# Mutating a nanobody at its interface with an HsdR N-terminal domain protein

The starting design is a nanobody (VHH) that rests against its target with all three CDR loops and part of its framework. The target is a type I restriction enzyme HsdR N-terminal domain-containing protein from Bacteroidales, possibly a single domain of it.

Target sequence: MADGRAEIFDPLRKKRVALTPEEHVRQYFIQWLHKERGYPLALMMSEYAITYNTRSFRCDIVCFDRNLKPLVAVECKAPGVKIDNTVIEQVTRYNMALNVRYVVITNGVTTYALALDDEKQKYLYIDDIPEFSKALR

Starting nanobody: DVQLVESGGGLVQPGGSLRLSCAASESISIYSKMAWYRQGPGEQRELVAVISSDESPTYADSVKGRFTISRDNAKNMVYLLMSNLRPEDTAVYYCNRARGLPWGQGTQVTVSS

Structure prediction before any mutation:
């Protein structure tokens, strides 16, 4: 096999990017969010950096509500990368300070979805993120 | 990283209009998205409008129909035309790209009767 580098079109950045294993996971999840959960592509950004006070946190995918507030944050890993509780705690800690309602961590094989509780004190595991229209509530 | 200089803010009455400008230190044609943010008193910085490289805009519902974002890639400029301004639009306005977050000083918009 020639180990040439493939490219994939990124509809969020509107350009072709290198197709790494992580990028494959990211692009798959973008399409899943849009086609299976109704999240508008116009309200998604890839590799978006959210700043809170003096700290900055970059998300692989962010879905926004209609007021352009972050609603869903997705962390994508390559398929060979194990997702353990340390990774989950790091991702949720940053997003809790920003009141991001839903957090997803995925490597394309295993996916964890979490929702911020009503008191905004912790994230609770959920089976799946809701469709866009329901997530807006 | 890119340096961004916002201008065009000021004091305006409710219902008034302002045009904000953002001058970038390097070509913005390579950026897929440029955006305007605002930060009100005691508030977190929030995204207000985004413009893609194909000039397609997206707006927060709170400003839709009142604000118009545009970009001029040849002049390395991003604009925000604000009309029918309300007191809740009072904020420091910043432009930026969606990635790599050096912030400029922003430009103050104050809507007061």
């Amino acid at each position: 096999m020639a180990d040439g580098r493939a490219e994939i079109f990124d509809p969020l950045r509107k350009k072709r990017v290198a197709l790494t294993p992580e990028e494959h996971v990211r692009q798959y999840f973008i399409q899943w969010l849009h086609k299976e959960r109704g999240y508008p592509l116009a309200l998604m950004m890839s590799e978006y950096a959210i700043t809170y006070n003096t700290r900055s946190f970059r998300c692989d995918i962010v879905c926004f509500d209609r007021n352009l507030k972050p609603l869903v944050a997705v962390e994508c890993k390559a398929p060979g990368v194990k997702i353990d509780n340390t990774v989950i705690e790091q991702v949720t800690r940053y997003n809790m300070a920003l009141n991001v309602r839903y957090v997803v961590i995925t490597n394309g094989v295993t996916t964890y979805a979490l929702a911020l509780d009503d008191e905004k004190q912790k994230y609770l595991y959920i089976d799946d993120i809701p469709e866009f229209s329901k997530a807006l509530r | 990283d890119v340096q961004l200089v916002e201008s065009g803010g000021g004091l305006v009455q409710p219902g008034g209009s302002l045009r904000l400008s953002c001058a970038a230190s390097e070509s913005i044609s390579i950026y897929s998205k440029m955006a305007w943010y605002r930060q009100g008193p005691g508030e977190q910085r929030e995204l207000v409008a985004v413009i893609s490289s194909d000039e397609s805009p997206t707006y927060a519902d709170s400003v839709k129909g009142r604000f118009t974002i545009s970009r001029d890639n040849a002049k390395n400029m991003v604009y925000l035309l604000m009309s029918n301004l309300r007191p809740e639009d009072t904020a420091v306005y910043y432009c930026n790209r969606a990635r790599g977050l050096p912030w400029g000083q922003g430009t103050q918009v104050t809507v007061s009767s």

Residues are numbered sequentially along each chain, not by an antibody scheme. In the nanobody's framework, Leu47 lies against target Phe64 and Leu68, and Tyr37 hydrogen-bonds to target Tyr48. Lys33 in CDR1 and Val50 in CDR2 meet target Met45. Salt bridges join binder Glu46, Asp54 and Arg99 to target Lys69, Lys14 and Glu47, respectively.

All structures, and the direction of every change in binding, are computed predictions that no measurement has confirmed. Each design is made from the best design so far and compared with it, and mutations always refer to the nanobody.

## 1. R99S

Arg99 in CDR3 forms a salt bridge with target Glu47 but also lies near the like charges of target Arg13 and Arg58. With serine there, the design ranks worse and is set aside. It cannot be placed reliably on the target, so its contacts are unknown. In this setting, the salt bridge may be worth more than relief from repulsion.

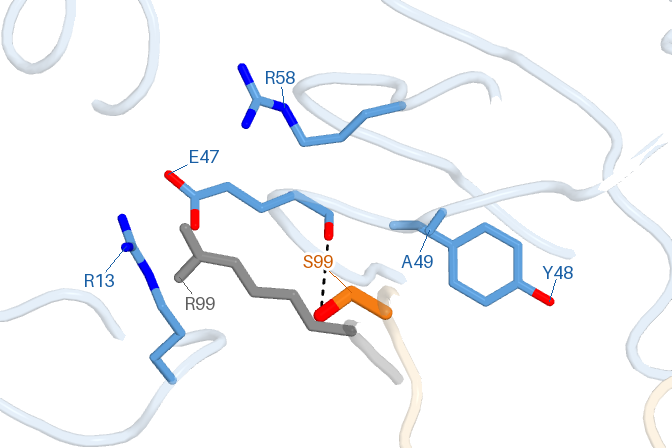
R99S near target Arg13, Glu47 and Arg58, with the old side chain gray, the new one orange and target residues blue. In every panel, a dashed line is a polar contact in that particular model; the discussion ignores those that don't recur across predictions.

## 2. Y59K + L101K

Tyr59 in CDR2 grazes target Arg66 and Leu68, while Leu101 in CDR3 has no lasting contact. The calculation disfavors the two lysines, and the starting design is kept. No dependable pose emerges. Added positive charge may suit this lysine- and arginine-rich surface poorly, but the sparse original contacts explain little.

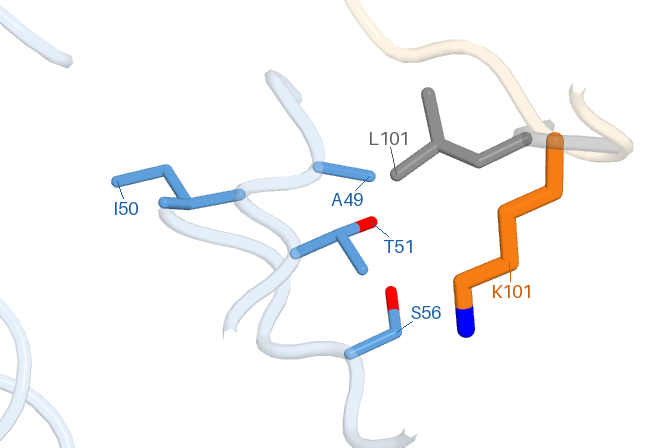
L101K, overlaid on the earlier pose, with target Ala49, Ile50 and Thr51.

## 3. T58I + A98D

Thr58 in CDR2 only brushes target Ala42, Leu43 and Leu68. Ala98 in CDR3 touches target Tyr48 and makes a backbone hydrogen bond with target Ala49. The pair gives a predicted gain and becomes the best design so far.

The nanobody shifts on the target. Ile58 settles against target Leu43 and Leu68, and Asp98 against target Leu12 and Arg13. Binder Lys33 now touches target Ala42 and hydrogen-bonds to the backbone of Leu41 and Met44. The Tyr37 hydrogen bond, the Asp54 salt bridge and a contact between binder Ala60 and target Asn67 are lost. Isoleucine plausibly suits the two leucines, and aspartate the positive region around Arg13, though their contributions cannot be separated.

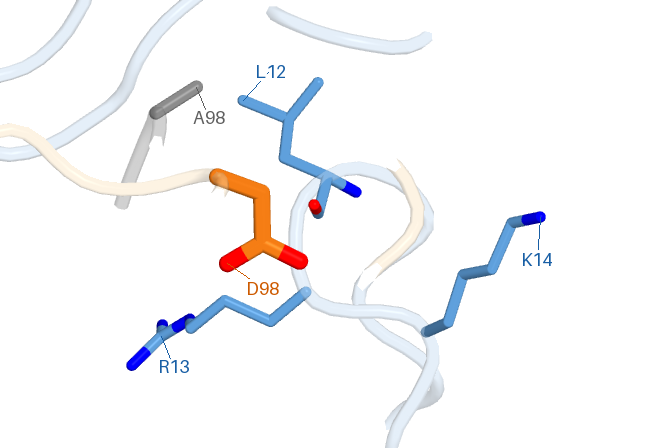
A98D, with the old binder overlaid on the new pose, beside target Leu12, Arg13 and Lys14.

## 4. S32Y + R97E

Ser32 in CDR1 now hydrogen-bonds to the backbone of target Leu12 and touches target Lys14. Arg97 in CDR3 makes slight contact with target Met45. This design comes out behind in the prediction and is dropped. Its placement is uncertain. Losing the serine's hydrogen bond could matter, as could reversing a charge next to binder Asp98.

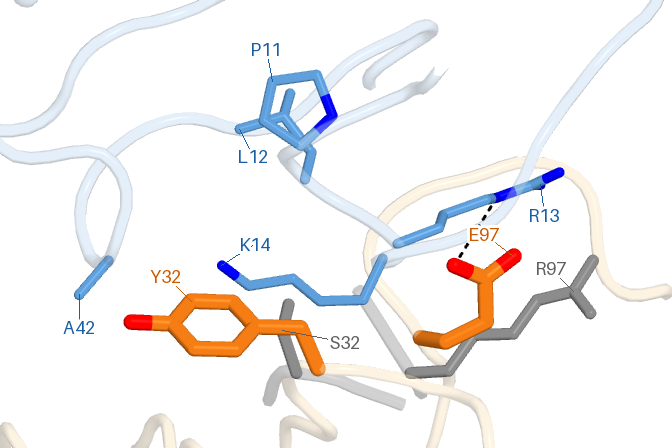
S32Y + R97E near target Pro11, Leu12, Arg13, Lys14 and Ala42.

## 5. R99S

In the shifted pose, Arg99 still pairs with target Glu47 and lies directly against the positively charged target Arg13. Here the serine substitution brings a large predicted loss, so design 3 stands. The model finds no convincing arrangement, which suggests that the interface, as it is at this stage, depends on the arginine, perhaps for its salt bridge.

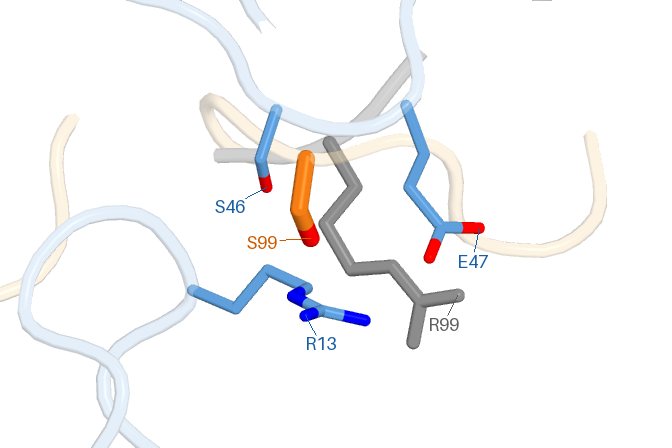
R99S beside target Arg13, Ser46 and Glu47.

## 6. A35H + E55L

Ala35 in CDR1 lightly touches target Met45, and Glu55 in CDR2 lightly touches target Ala42. The variant ranks far worse and is discarded, with no trustworthy pose to inspect. Histidine may be too bulky near Met45, or the loss of a negative charge may be costly.

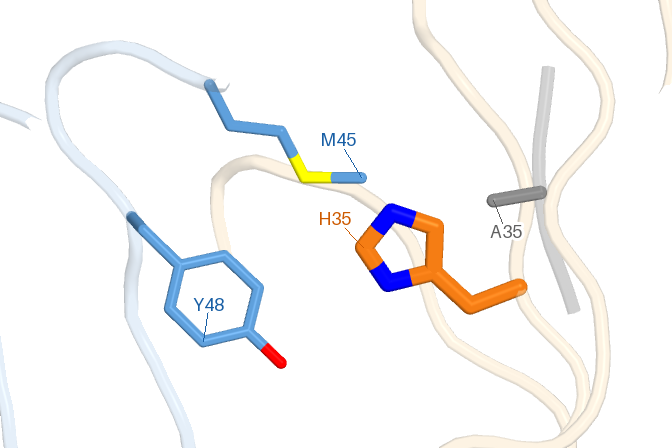
A35H with target Met45 and Tyr48.

## 7. S32Y + D98A

Ser32 contacts target Leu12 and Lys14, and Asp98 rests against target Leu12 and Arg13. Changing both is predicted to be strongly deleterious, and neither mutation is retained. The binding geometry is unresolved. Both mutations remove a polar group facing the same target loop, which may loosen that side of the interface, but neither can be blamed individually.

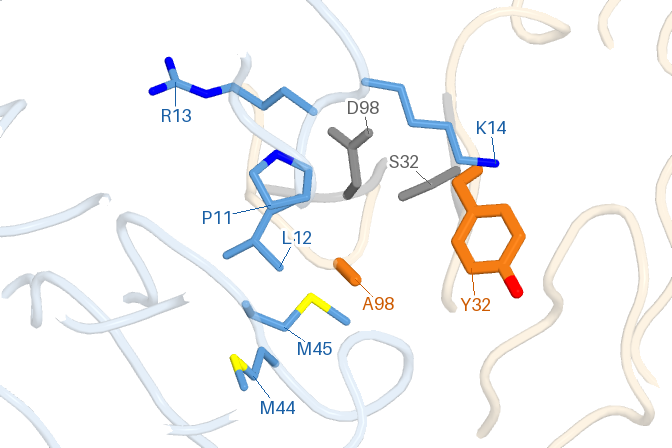
S32Y + D98A, overlaid on the earlier pose, with target Pro11 to Lys14, Met44 and Met45.

## 8. S53G + G100R

Ser53 in CDR2 skims target Lys14, while Gly100 in CDR3 makes a backbone hydrogen bond with target Ser46. The design falls far behind in the prediction, leaving design 3 in place. It has no well-defined pose. Arginine may crowd the close backbone approach that glycine allows, and a new glycine could make CDR2 more flexible.

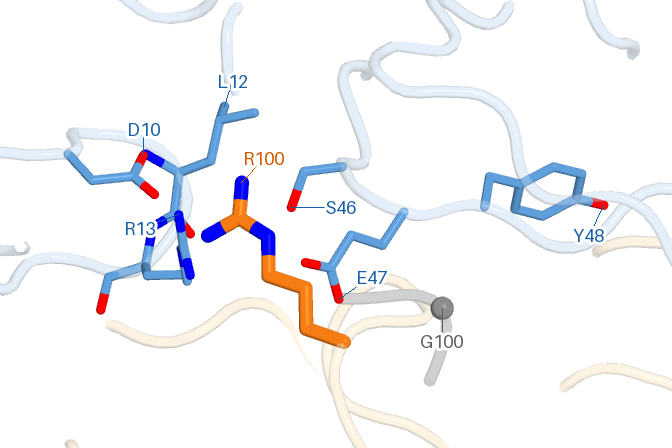
G100R, overlaid on the earlier pose, near target Arg13, Ser46 and Glu47.

## 9. S32F + R99S

Ser32 holds the backbone of target Leu12, and Arg99 sits between target Arg13 and its salt-bridge partner, Glu47. With phenylalanine and serine in their places, the design ranks better and both mutations are carried forward.

Phe32 reaches target Lys14, Leu41 and Ala42, while Ser99 hydrogen-bonds to the backbone of target Ser46 and Glu47. Binder Glu55 gains a firmer contact with target Ala42 and a salt bridge with target Arg66. This design differs from design 5 only by Phe32, so the ring makes the difference when Ser99 is present. It probably supplies a nonpolar anchor that lets the interface do without the arginine. Whether Ser99 itself helps is not established.

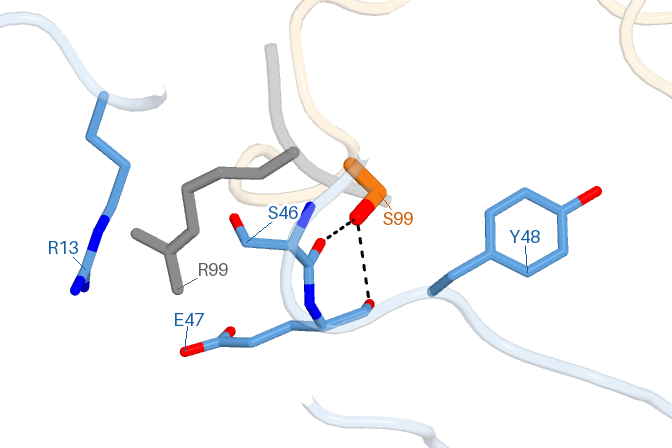
R99S among target Arg13, Ser46, Glu47 and Tyr48.

## 10. V50I + S99E

Val50 in CDR2 lies against target Leu68, and Ser99 bonds to the backbone of target Ser46 and Glu47. The calculation strongly disfavors this pair, so design 9 is kept. No credible complex is obtained. Glutamate would bring a negative charge close to target Glu47, and isoleucine may overfill the space beside Leu68.

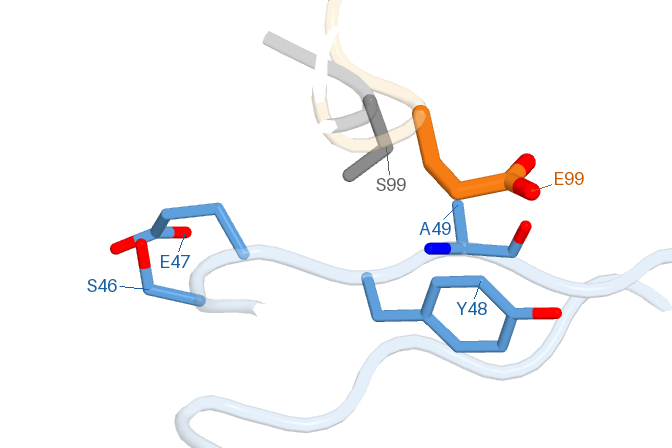
S99E with target Ser46, Glu47, Tyr48 and Ala49.

## 11. S56A + L101P

Neither Ser56 in CDR2 nor Leu101 in CDR3 keeps a persistent contact with the target. The mutations together are predicted to be beneficial, and this becomes the best design so far.

Ala56 remains clear of the target, and Pro101 only grazes target Glu47. Elsewhere, binder Gln44 gains a hydrogen bond to the backbone of target Ala49, and Ser99 comes against target Met45. The mutated residues' own contacts do not explain the gain. Proline may restrain CDR3 in a useful shape, though an effect of Ala56 cannot be excluded.

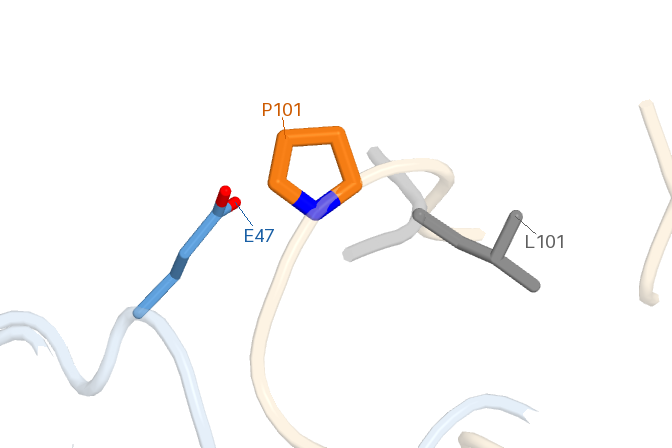
L101P next to target Glu47.

## 12. E55N + G100L

Glu55 touches target Ala42 and forms a salt bridge with target Arg66, while Gly100 lies just within reach of target Ser46 and Glu47. The result is a large predicted loss, and design 11 stands. The variant's position is indeterminate. Asparagine gives up the charge pairing, and leucine, like arginine earlier, may not fit where glycine does.

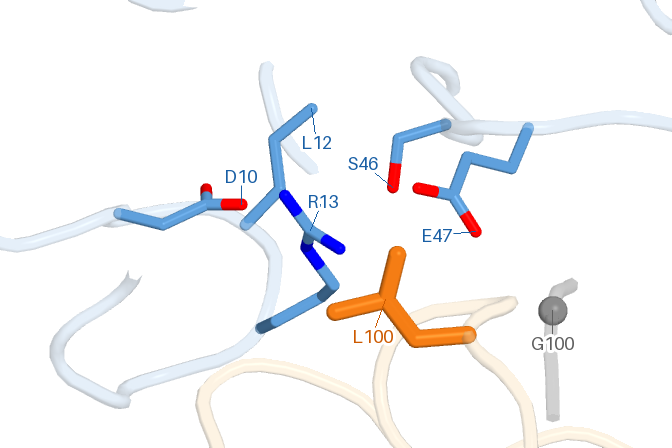
G100L, overlaid on the earlier pose, near target Arg13, Ser46 and Glu47.

## 13. F32M + I58R

Phe32 lies against target Lys14, Leu41 and Ala42, and Ile58 against target Leu43, Arg66 and Leu68. Substituting both ranks far worse, and the variant is abandoned. Without a reliable pose the cause is conjectural. Methionine lacks the ring's rigid, flat surface, while arginine would place a positive charge between two leucines and beside target Arg66.

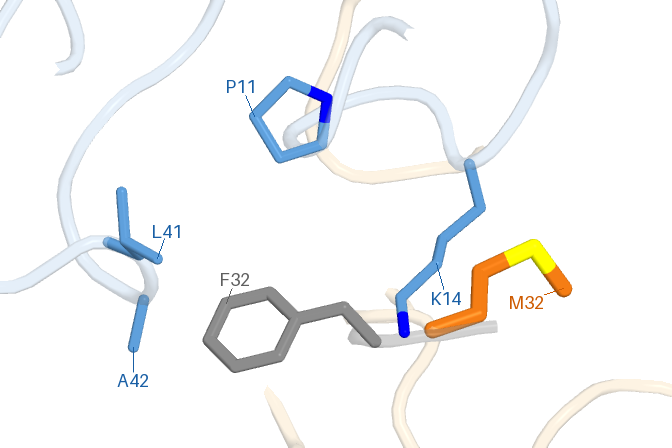
F32M, overlaid on the earlier pose, with target Pro11, Lys14, Leu41 and Ala42.

## 14. V50M + D98Y

Val50 meets target Leu68. Asp98 now touches target Arg13 and hydrogen-bonds to both the backbone and side chain of target Ser46. This combination comes out far behind in the prediction and is not kept. It finds no clear seat on the target. Tyrosine is unlikely to reproduce the aspartate's compact hydrogen bonding, and methionine may be too long for its site.

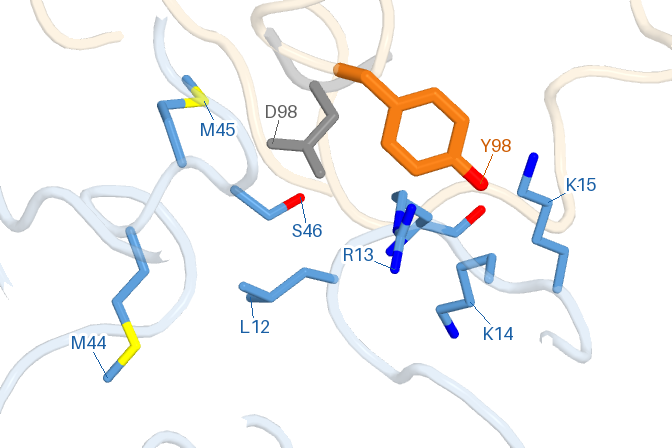
D98Y, overlaid on the earlier pose, near target Arg13, Met45 and Ser46.

## 15. F32Y

Phe32 presents its ring to target Lys14, Leu41 and Ala42. Adding a hydroxyl is favored by the calculation, and the mutation is kept.

Tyr32 retains the contacts with target Leu41 and Ala42, exchanges Lys14 for Pro11, and hydrogen-bonds to the backbone of Ala42. As the only mutation, it accounts for the gain, probably by adding a polar anchor to the ring's nonpolar fit. Tyrosine also appeared in designs 4 and 7, so those losses may reflect the accompanying mutations or the different background, which still contained Arg99.

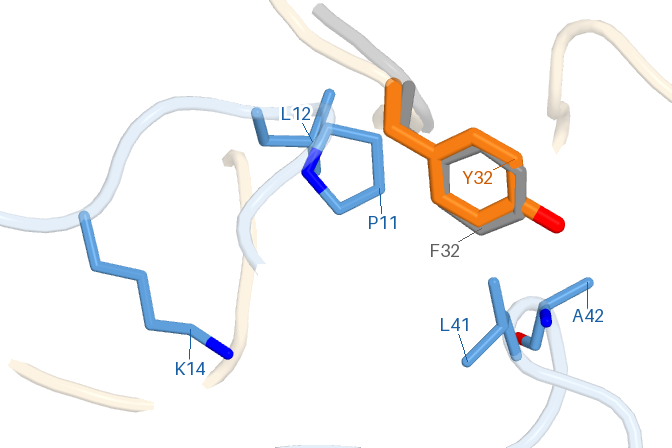
F32Y with target Pro11, Leu12, Lys14, Leu41 and Ala42.

## What the target favors

Design 15 is the best overall. It carries S32Y + S56A + T58I + A98D + R99S + L101P, ranks far better than the start, and has a confidently predicted interface.

Final nanobody: DVQLVESGGGLVQPGGSLRLSCAASESISIYYKMAWYRQGPGEQRELVAVISSDEAPIYADSVKGRFTISRDNAKNMVYLLMSNLRPEDTAVYYCNRDSGPPWGQGTQVTVSS

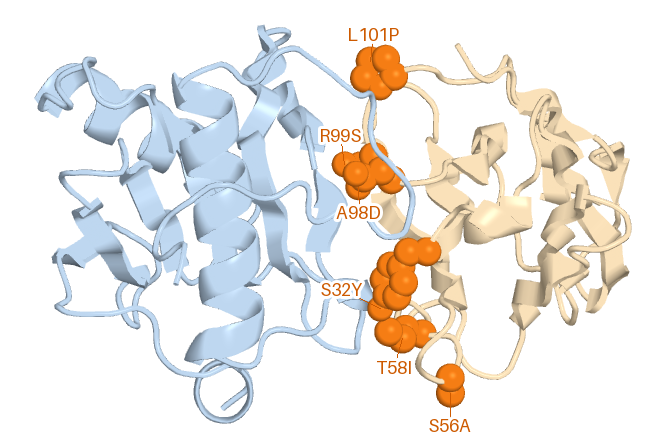
The final complex, with the target pale blue, the nanobody pale orange and the side chains that differ from the start as orange spheres.

The predictions favor nonpolar contact in two places. An aromatic ring at binder position 32, preferably tyrosine, fits against target Pro11, Leu41 and Ala42. Binder Leu47, Val50, Ile58 and Ala60 gather around target Leu68, with Leu47 also reaching Met45 and Phe64, and Ile58 reaching Leu43.

Polar contacts are directed largely at the target's backbone. Binder Lys33 bonds to Leu41 and Met44, Gln44 to Ala49 and Thr51, and Lys64 to Arg66, while Asp98 and Ser99 converge on Ser46. An acidic residue at position 55 pairs with target Arg66. Short polar side chains suit positions 98 and 99, although serine at 99 is favored only in designs with an aromatic residue at 32. Pro101 and Ala56 are supported only as a pair.

The predictions argue against enlarging Ala35, Val50 or Gly100, removing the charge of Glu55 or Asp98, and placing arginine at 58 or glutamate at 99. Each of these was tested alongside another mutation, so the cautions are provisional.